# A helical minibinder for ribosomal protein L7

The starting design is a 63-residue minibinder that rests its first and third helices against 50S ribosomal protein L7 from Peptostreptococcaceae. All the complexes described here are computer models, and the binding outcomes are predicted from them, not measured.

Target sequence: MNKAKIQTLLGFAMKSGKLSLGENAVLETIKFGKAKIVFIASDASQNTSKRLLDKSNYRHIPVCMDLDRYELGKAIGREYCMSIALKDKNFALGIKKEMGGNAIEEKEDICNS

Starting binder sequence: SEQERIDERLFERMVDVMEALERSSGPEARRLRARLRALLRIAERRGTRPYGFVDLARRFAAQ

Predicted complex (target, then binder):
């Protein structure tokens, strides 16, 4: 996994208007079928992590939990950030390549490719 | 489709140039901006205009 590259891609996605930030906006993005990857801070509470992970897995959306709140925040120009939904397929493909297939999701076919 | 693969490769090339620009200055940055402007002309001709990304790439090329 290349955390620095993932953070760079998140920064470009933020500047391009392709991110939803924070639990409520992320849940809405998942609900309306716009989320391509969900990021959950590795240091989020069990309740927050479970809720976001369950909703993402139900819709077969890959999840990244390898970055903490400060690493996510740095990527998008904030002090910290607990959750992010990425809405753009091209940024999502780029990030998936840098994760090496470590994304948490219900179907593993995507990770094995 | 073939058109989607071309647009995906174009996106990847533009991202690579923008990443290099963040670490570059002087003559190298000018060369990279010229390359990004050329990629932007291709994207505009093809009608690939995702608002936020193309606007961001234009800002990088103008610096």
């Amino acid at each position: 996994m290349n955390k620095a590259k993932i953070q760079t891609l998140l920064g470009f996605a933020m500047k391009s208007g392709k991110l939803s930030l924070g639990e409520n906006a992320v849940l809405e993005t998942i609900k309306f079928g716009k989320a391509k990857i969900v990021f959950i801070a590795s240091d989020a509470s069990q309740n927050t992590s479970k809720r976001l992970l369950d909703k993402s897995n139900y819709r077969h959306i890959p999840v990244c939990m390898d970055l903490d709140r400060y690493e996510l925040g740095k990527a998008i120009g904030r002090e910290y950030c607990m959750s992010i939904a990425l809405k753009d397929k091209n940024f999502a493909l780029g990030i998936k390549k840098e994760m090496g297939g470590n994304a948490i999701e219900e179907k593993e076919d995507i990770c094995n490719s | 489709s073939e058109q989607e693969r071309i647009d995906e490769r174009l996106f990847e090339r533009m991202v690579d140039v923008m990443e290099a620009l963040e670490r570059s200055s002087g003559p190298e940055a000018r060369r990279l901006r010229a390359r990004l402007r050329a990629l932007l002309r291709i994207a505009e001709r093809r009608g690939t205009r995702p608002y936020g990304f193309v606007d961001l790439a234009r800002r990088f090329a103008a610096q």

The binder's Val15, Met18, Glu22, Leu56 and Phe60 gather around target Phe12, while its Phe11 and Phe53 meet target Phe91. Salt bridges link binder Glu12 to target Lys97, and binder Asp16 and Glu19 to target Lys5. Each step makes one or more replacements in the parent, the best binder so far, and is compared with it.

## Around target Phe12

What does Glu19Ala do in the binder's first helix?

It is expected to enhance affinity, and Ala19 is carried forward. Glutamate forms a salt bridge with target Lys5 and lies against Thr8, whereas alanine gives up both and touches target Phe12. A small, helix-friendly, nonpolar residue beside that ring may be worth more than the charge pair.

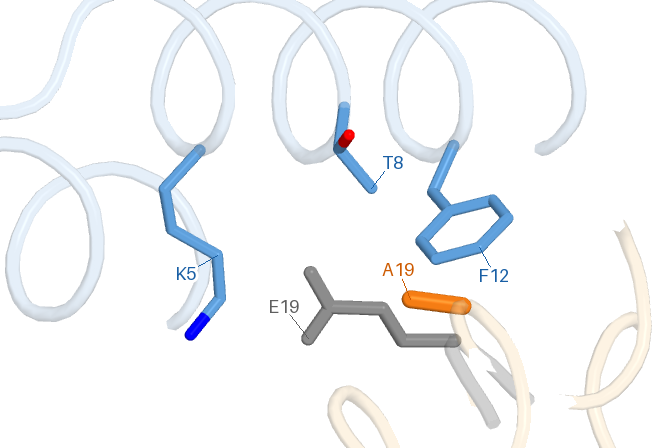
Glu19Ala, with the old side chain in gray, the new one in orange, and target Lys5, Thr8 and Phe12 in blue. Only one of the repeated predictions is pictured each time, with dashes for its possible hydrogen bonds; some don't hold up in repeat predictions, and the text doesn't count them.

How does Leu56Ala fare in the third helix?

A large reduction in affinity is expected, so Leu56 stays. Leucine presses against target Phe12 and Lys15, but the alanine variant cannot be placed reliably on the target. Trimming the side chain to a methyl group probably removes important hydrophobic packing.

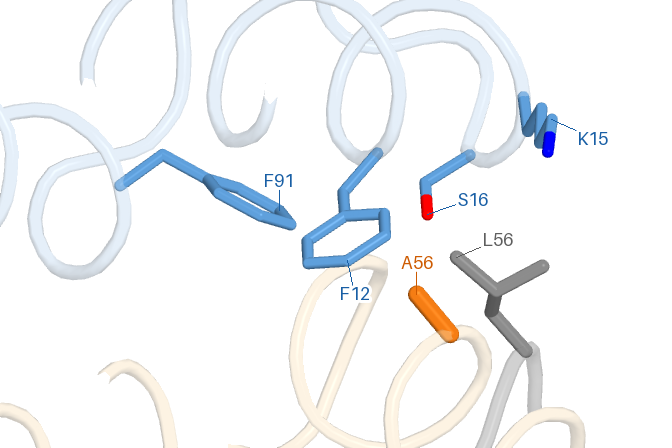
Leu56Ala beside target Phe12, Lys15, Ser16 and Phe91.

What follows from Met18Leu in the first helix?

This replacement is expected to reduce affinity sharply, and the parent keeps Met18. Methionine lies against target Phe12; with leucine, the binding arrangement becomes uncertain. Both are hydrophobic, so shape may be the issue, with a flexible, unbranched chain fitting the ring more easily.

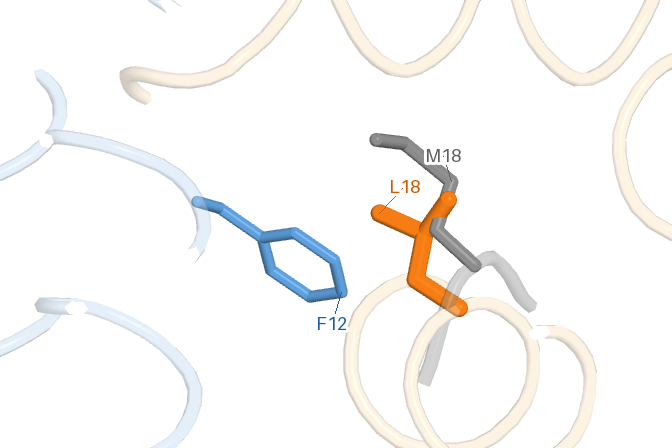
Met18Leu next to target Phe12.

What happens when Val15Met in the first helix accompanies Arg59Trp in the third?

The pair is expected to reduce affinity greatly and is dropped. In the parent, Val15 nestles against target Leu9 and Phe12, while Arg59 only grazes target Lys15. The variant has no dependable modeled placement. Larger side chains could crowd the interface, but neither replacement can be blamed individually.

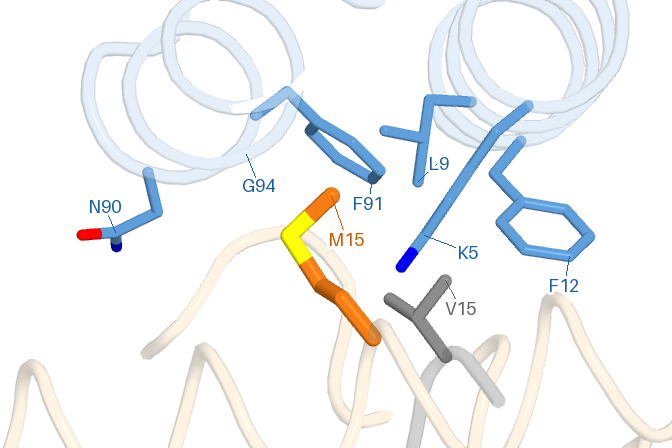
Val15Met among target Lys5, Leu9, Phe12, Asn90, Phe91 and Gly94.

## Along target Asn90, Phe91 and Leu93

How do Phe53Trp and Phe60Leu act together in the third helix?

They are expected to reduce affinity, so both phenylalanines remain. Binder Phe53 meets target Phe91, and binder Phe60 meets target Phe12. Enlarging one ring while removing the other may disturb both patches, although the variant's position is too uncertain to reveal new contacts.

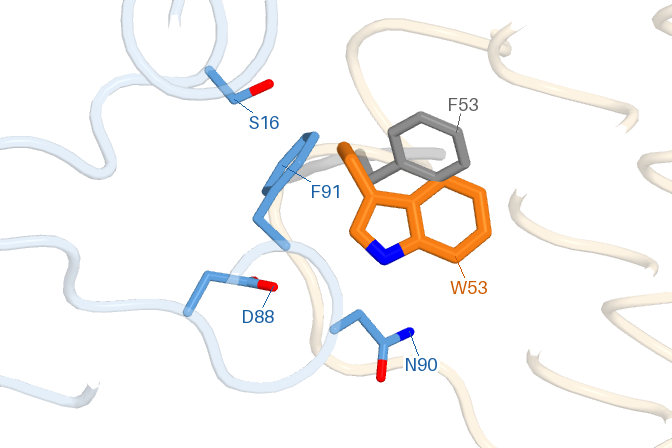
Phe53Trp near target Ser16, Asp88, Asn90 and Phe91.

What if Phe53Trp comes with Glu8Asp in the first helix?

Expected affinity falls steeply, and neither is kept. The parent's Glu8 leans on target Leu93 and its Phe53 on target Phe91, so both replacements affect the same stretch of target surface. No trustworthy arrangement emerges, and this step alone cannot separate their effects.

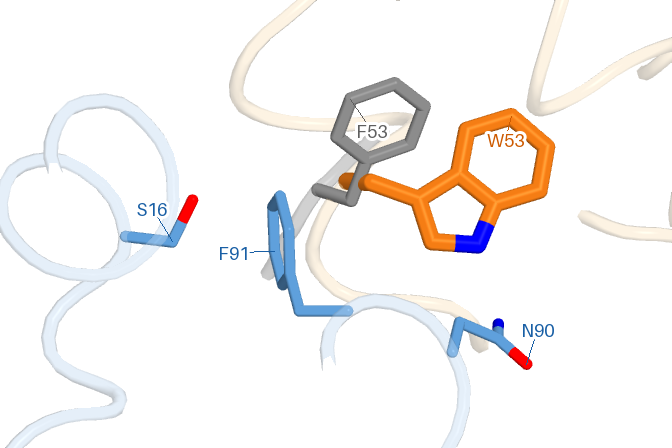
Phe53Trp with target Ser16, Asn90 and Phe91.

What does Glu8Asp do by itself?

Alone, it is expected to reduce affinity, leaving the parent unchanged. Aspartate keeps the negative charge but is one carbon shorter and may reach target Leu93 less well, though the model is too uncertain to show this. The larger loss in the previous step suggests that Trp53 adds a penalty of its own.

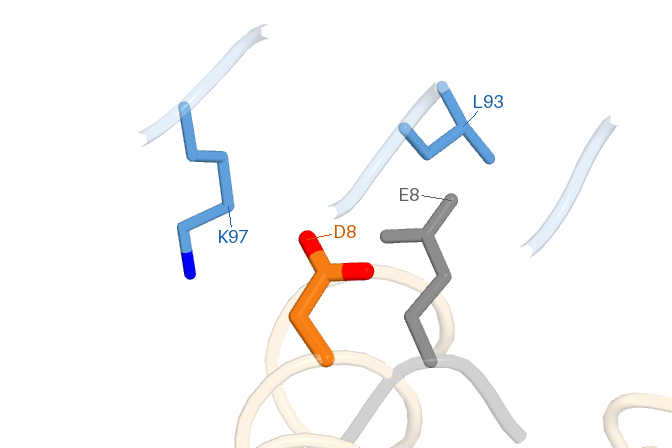
Glu8Asp beside target Leu93 and Lys97.

And Glu8Gln at the same position?

This replacement is expected to enhance affinity greatly, and Gln8 joins the parent. Glutamine retains the contact with target Leu93, adds packing against Asn90, and hydrogen bonds to both the side chain and backbone of Asn90. It has glutamate's reach, but its neutral amide can donate hydrogen bonds as well as accept them, which plausibly explains the gain.

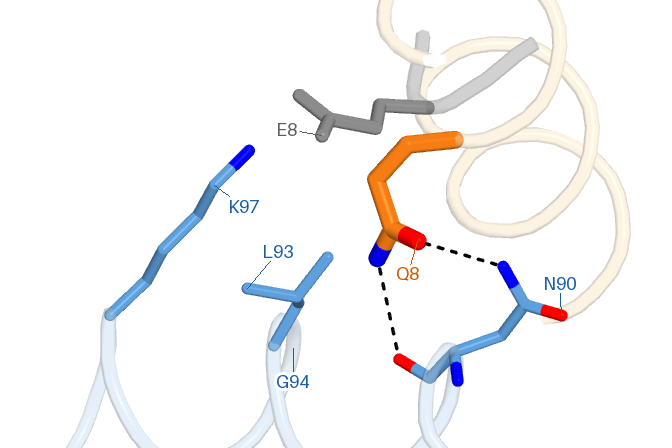
Glu8Gln with target Asn90, Leu93, Gly94 and Lys97.

## Across the two aromatic patches

What is the effect of Phe11Leu in the first helix?

Affinity is expected to drop substantially, so Phe11 is retained. Its ring rests on target Asn90 and Phe91, while the leucine variant finds no convincing placement. Leucine preserves the nonpolar character but probably cannot stand in for the broad, flat aromatic surface.

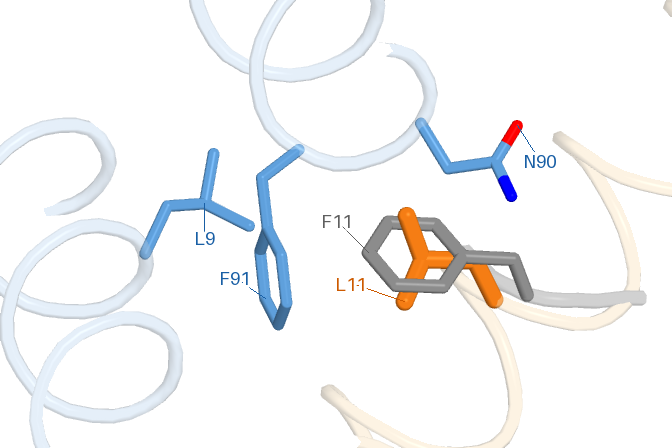
Phe11Leu near target Leu9, Asn90 and Phe91.

How does the first helix respond to Phe11Thr with Ala19Ile?

Together they are expected to reduce affinity severely, and both are set aside. Threonine removes the ring that meets target Asn90 and Phe91, while isoleucine adds bulk where alanine touches target Phe12. Either could hurt, but the new contacts are unresolved, and this pair does not establish that position 19 must be small.

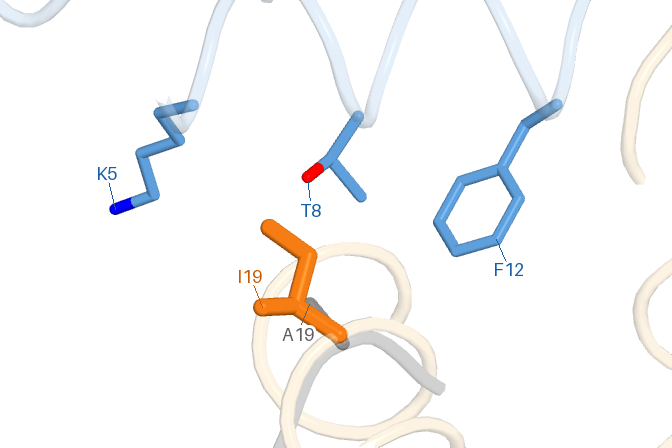
Ala19Ile beside target Lys5, Thr8 and Phe12.

What comes of Phe53Lys in the third helix?

A large loss of affinity is expected, and Phe53 stays. Phenylalanine contacts target Phe91; lysine lies against target Asp88, Asn90 and Phe91, with a salt bridge to Asp88 and a hydrogen bond to Asn90. More contacts need not mean a better design. These may fail to repay the lost aromatic packing and the cost of drawing a charge out of water.

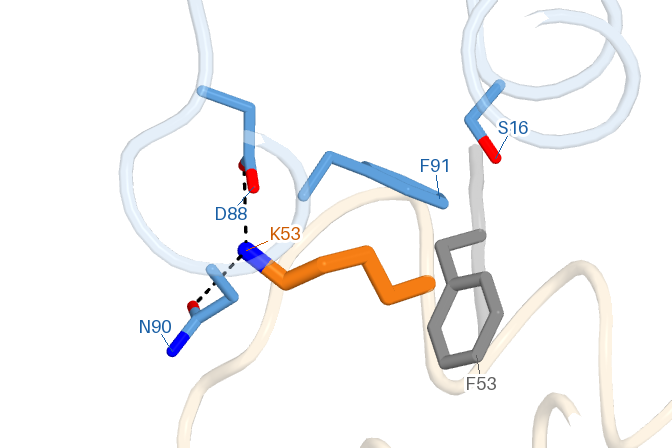
Phe53Lys among target Ser16, Asp88, Asn90 and Phe91.

What about Met18Leu combined with Ile42Arg in the second helix?

The combination is expected to reduce affinity and is not carried forward. Leu18 touches target Phe12 as methionine does, but binder Ala19, Leu56 and Phe60 all lose contact with that ring. Neither residue at position 42 engages the target consistently. Disturbed packing around Phe12 would fit the earlier Met18Leu result, though Arg42 may contribute. Since the parent has changed, the milder loss cannot be credited to arginine.

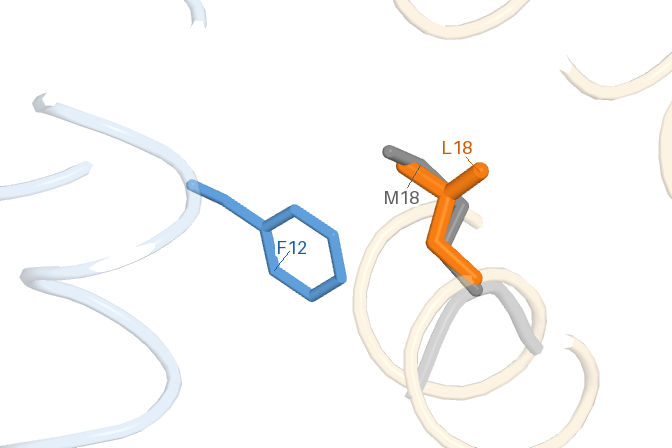
Met18Leu shown with target Phe12.

## The binder's loop and the surface near target Asn90

What do Pro50Ser in the loop and Asp55Asn in the third helix do together?

They are expected to enhance affinity, and both enter the parent. Pro50 has no lasting target contact, and Ser50 only brushes target Lys18 and Asp88. Position 55 makes no consistent contact before or after. These contacts do not explain the gain; altered loop flexibility or the removal of a negative charge might contribute.

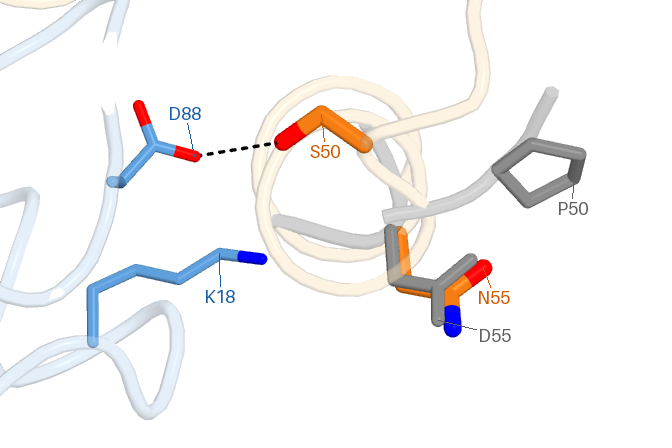
Pro50Ser and Asp55Asn with target Lys18 and Asp88, the old binder overlaid on the new pose.

Where does Phe53Tyr in the third helix lead?

It is expected to reduce affinity, so phenylalanine remains. Tyrosine keeps the contact with target Phe91 and adds one with Asn90. Elsewhere, binder Phe11 reaches target Leu9, and binder Arg59 hydrogen bonds to the backbone of target Lys15. These additions do not account for the loss. The extra hydroxyl may be poorly accommodated, consistent with the results for bulkier tryptophan and charged lysine.

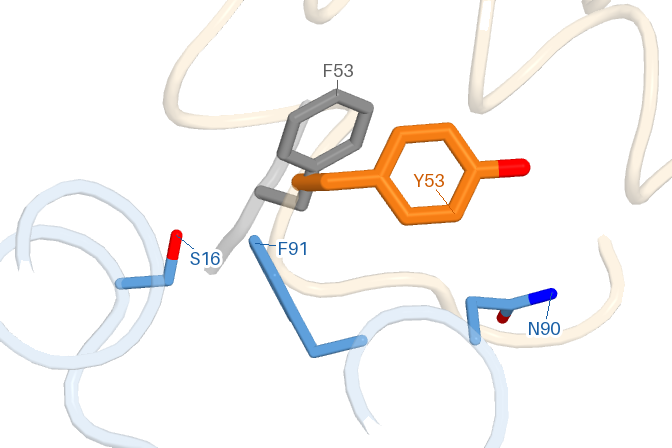
Phe53Tyr beside target Ser16, Asn90 and Phe91.

How do Gln8Ser and Glu12Gln play out in the first helix?

Expected affinity is much reduced, and the parent stands. Ser8 loses glutamine's hydrogen bonds to target Asn90 and its packing against Asn90 and Leu93. Gln12 gives up the salt bridge and packing with target Lys97, merely skimming Lys5 and Gly94. Shorter reach at one position and lost charge at the other are plausible causes, in unknown proportions.

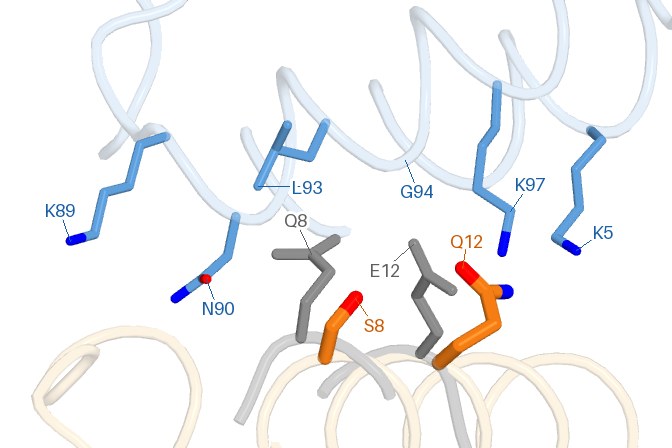
Gln8Ser and Glu12Gln with target Lys5, Lys89, Asn90, Leu93, Gly94 and Lys97.

What does Arg49Leu do in the loop?

This replacement is expected to enhance affinity and is kept. Arginine has no persistent contact with the target, and leucine makes only a glancing one with target Asn90. That is little to explain the result, so an indirect effect on loop shape or local charge is possible.

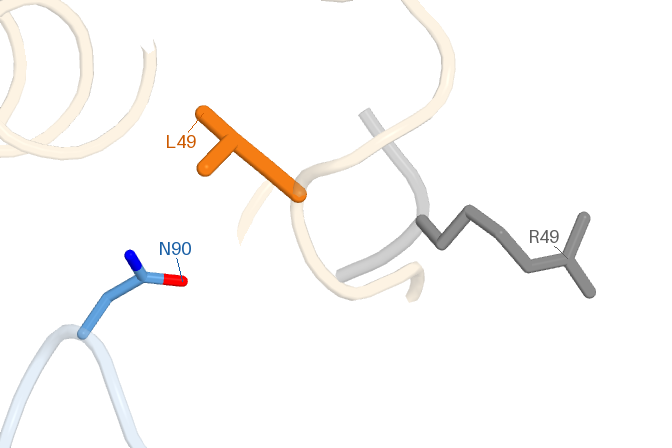
Arg49Leu near target Asn90.

## The whole interface

The best design in the series carries Glu8Gln, Glu19Ala, Arg49Leu, Pro50Ser and Asp55Asn. Together they are expected to enhance affinity greatly over the starting design, and the interface is modeled with confidence.

Final binder sequence: SEQERIDQRLFERMVDVMAALERSSGPEARRLRARLRALLRIAERRGTLSYGFVNLARRFAAQ

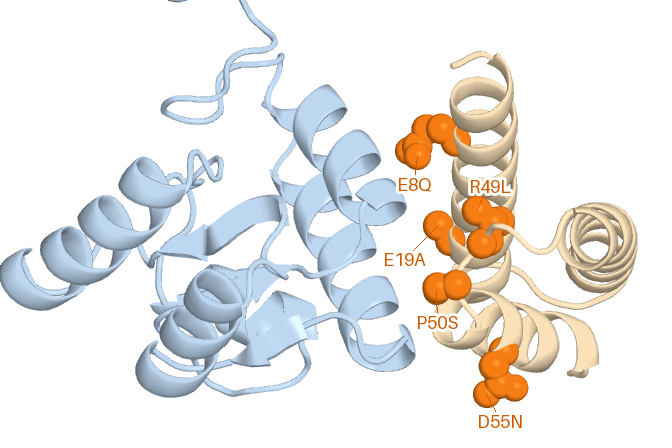
The final complex, with the target in pale blue, the binder in pale orange, and side chains that differ from the start as orange spheres.

What does this target want from a binder?

The predictions favor closely fitted nonpolar packing around its two interface phenylalanines. Target Phe12 is surrounded by binder Val15, Met18, Ala19, Glu22, Leu56 and Phe60. Single replacements support flexible methionine over leucine at 18, alanine over glutamate at 19, and leucine's bulk over alanine at 56. Against target Phe91, phenylalanine is favored at both binder positions 11 and 53.

Around these patches, the models favor glutamine at binder position 8, long enough to meet target Leu93 and able to hydrogen bond with Asn90. Acidic binder residues Glu12, Asp16 and Glu22 pair with target Lys97, Lys5 and Lys15, respectively, although no step isolates their value. Binder Leu49 and the pairing of Ser50 with Asn55 are also favored, despite little direct contact.

The predictions argue against shortening the side chains at binder positions 8 and 56, branching at 18, removing the ring at 11, or adding bulk, a hydroxyl or a charge at 53. They also caution against trading well-fitted nonpolar packing for an extra salt bridge.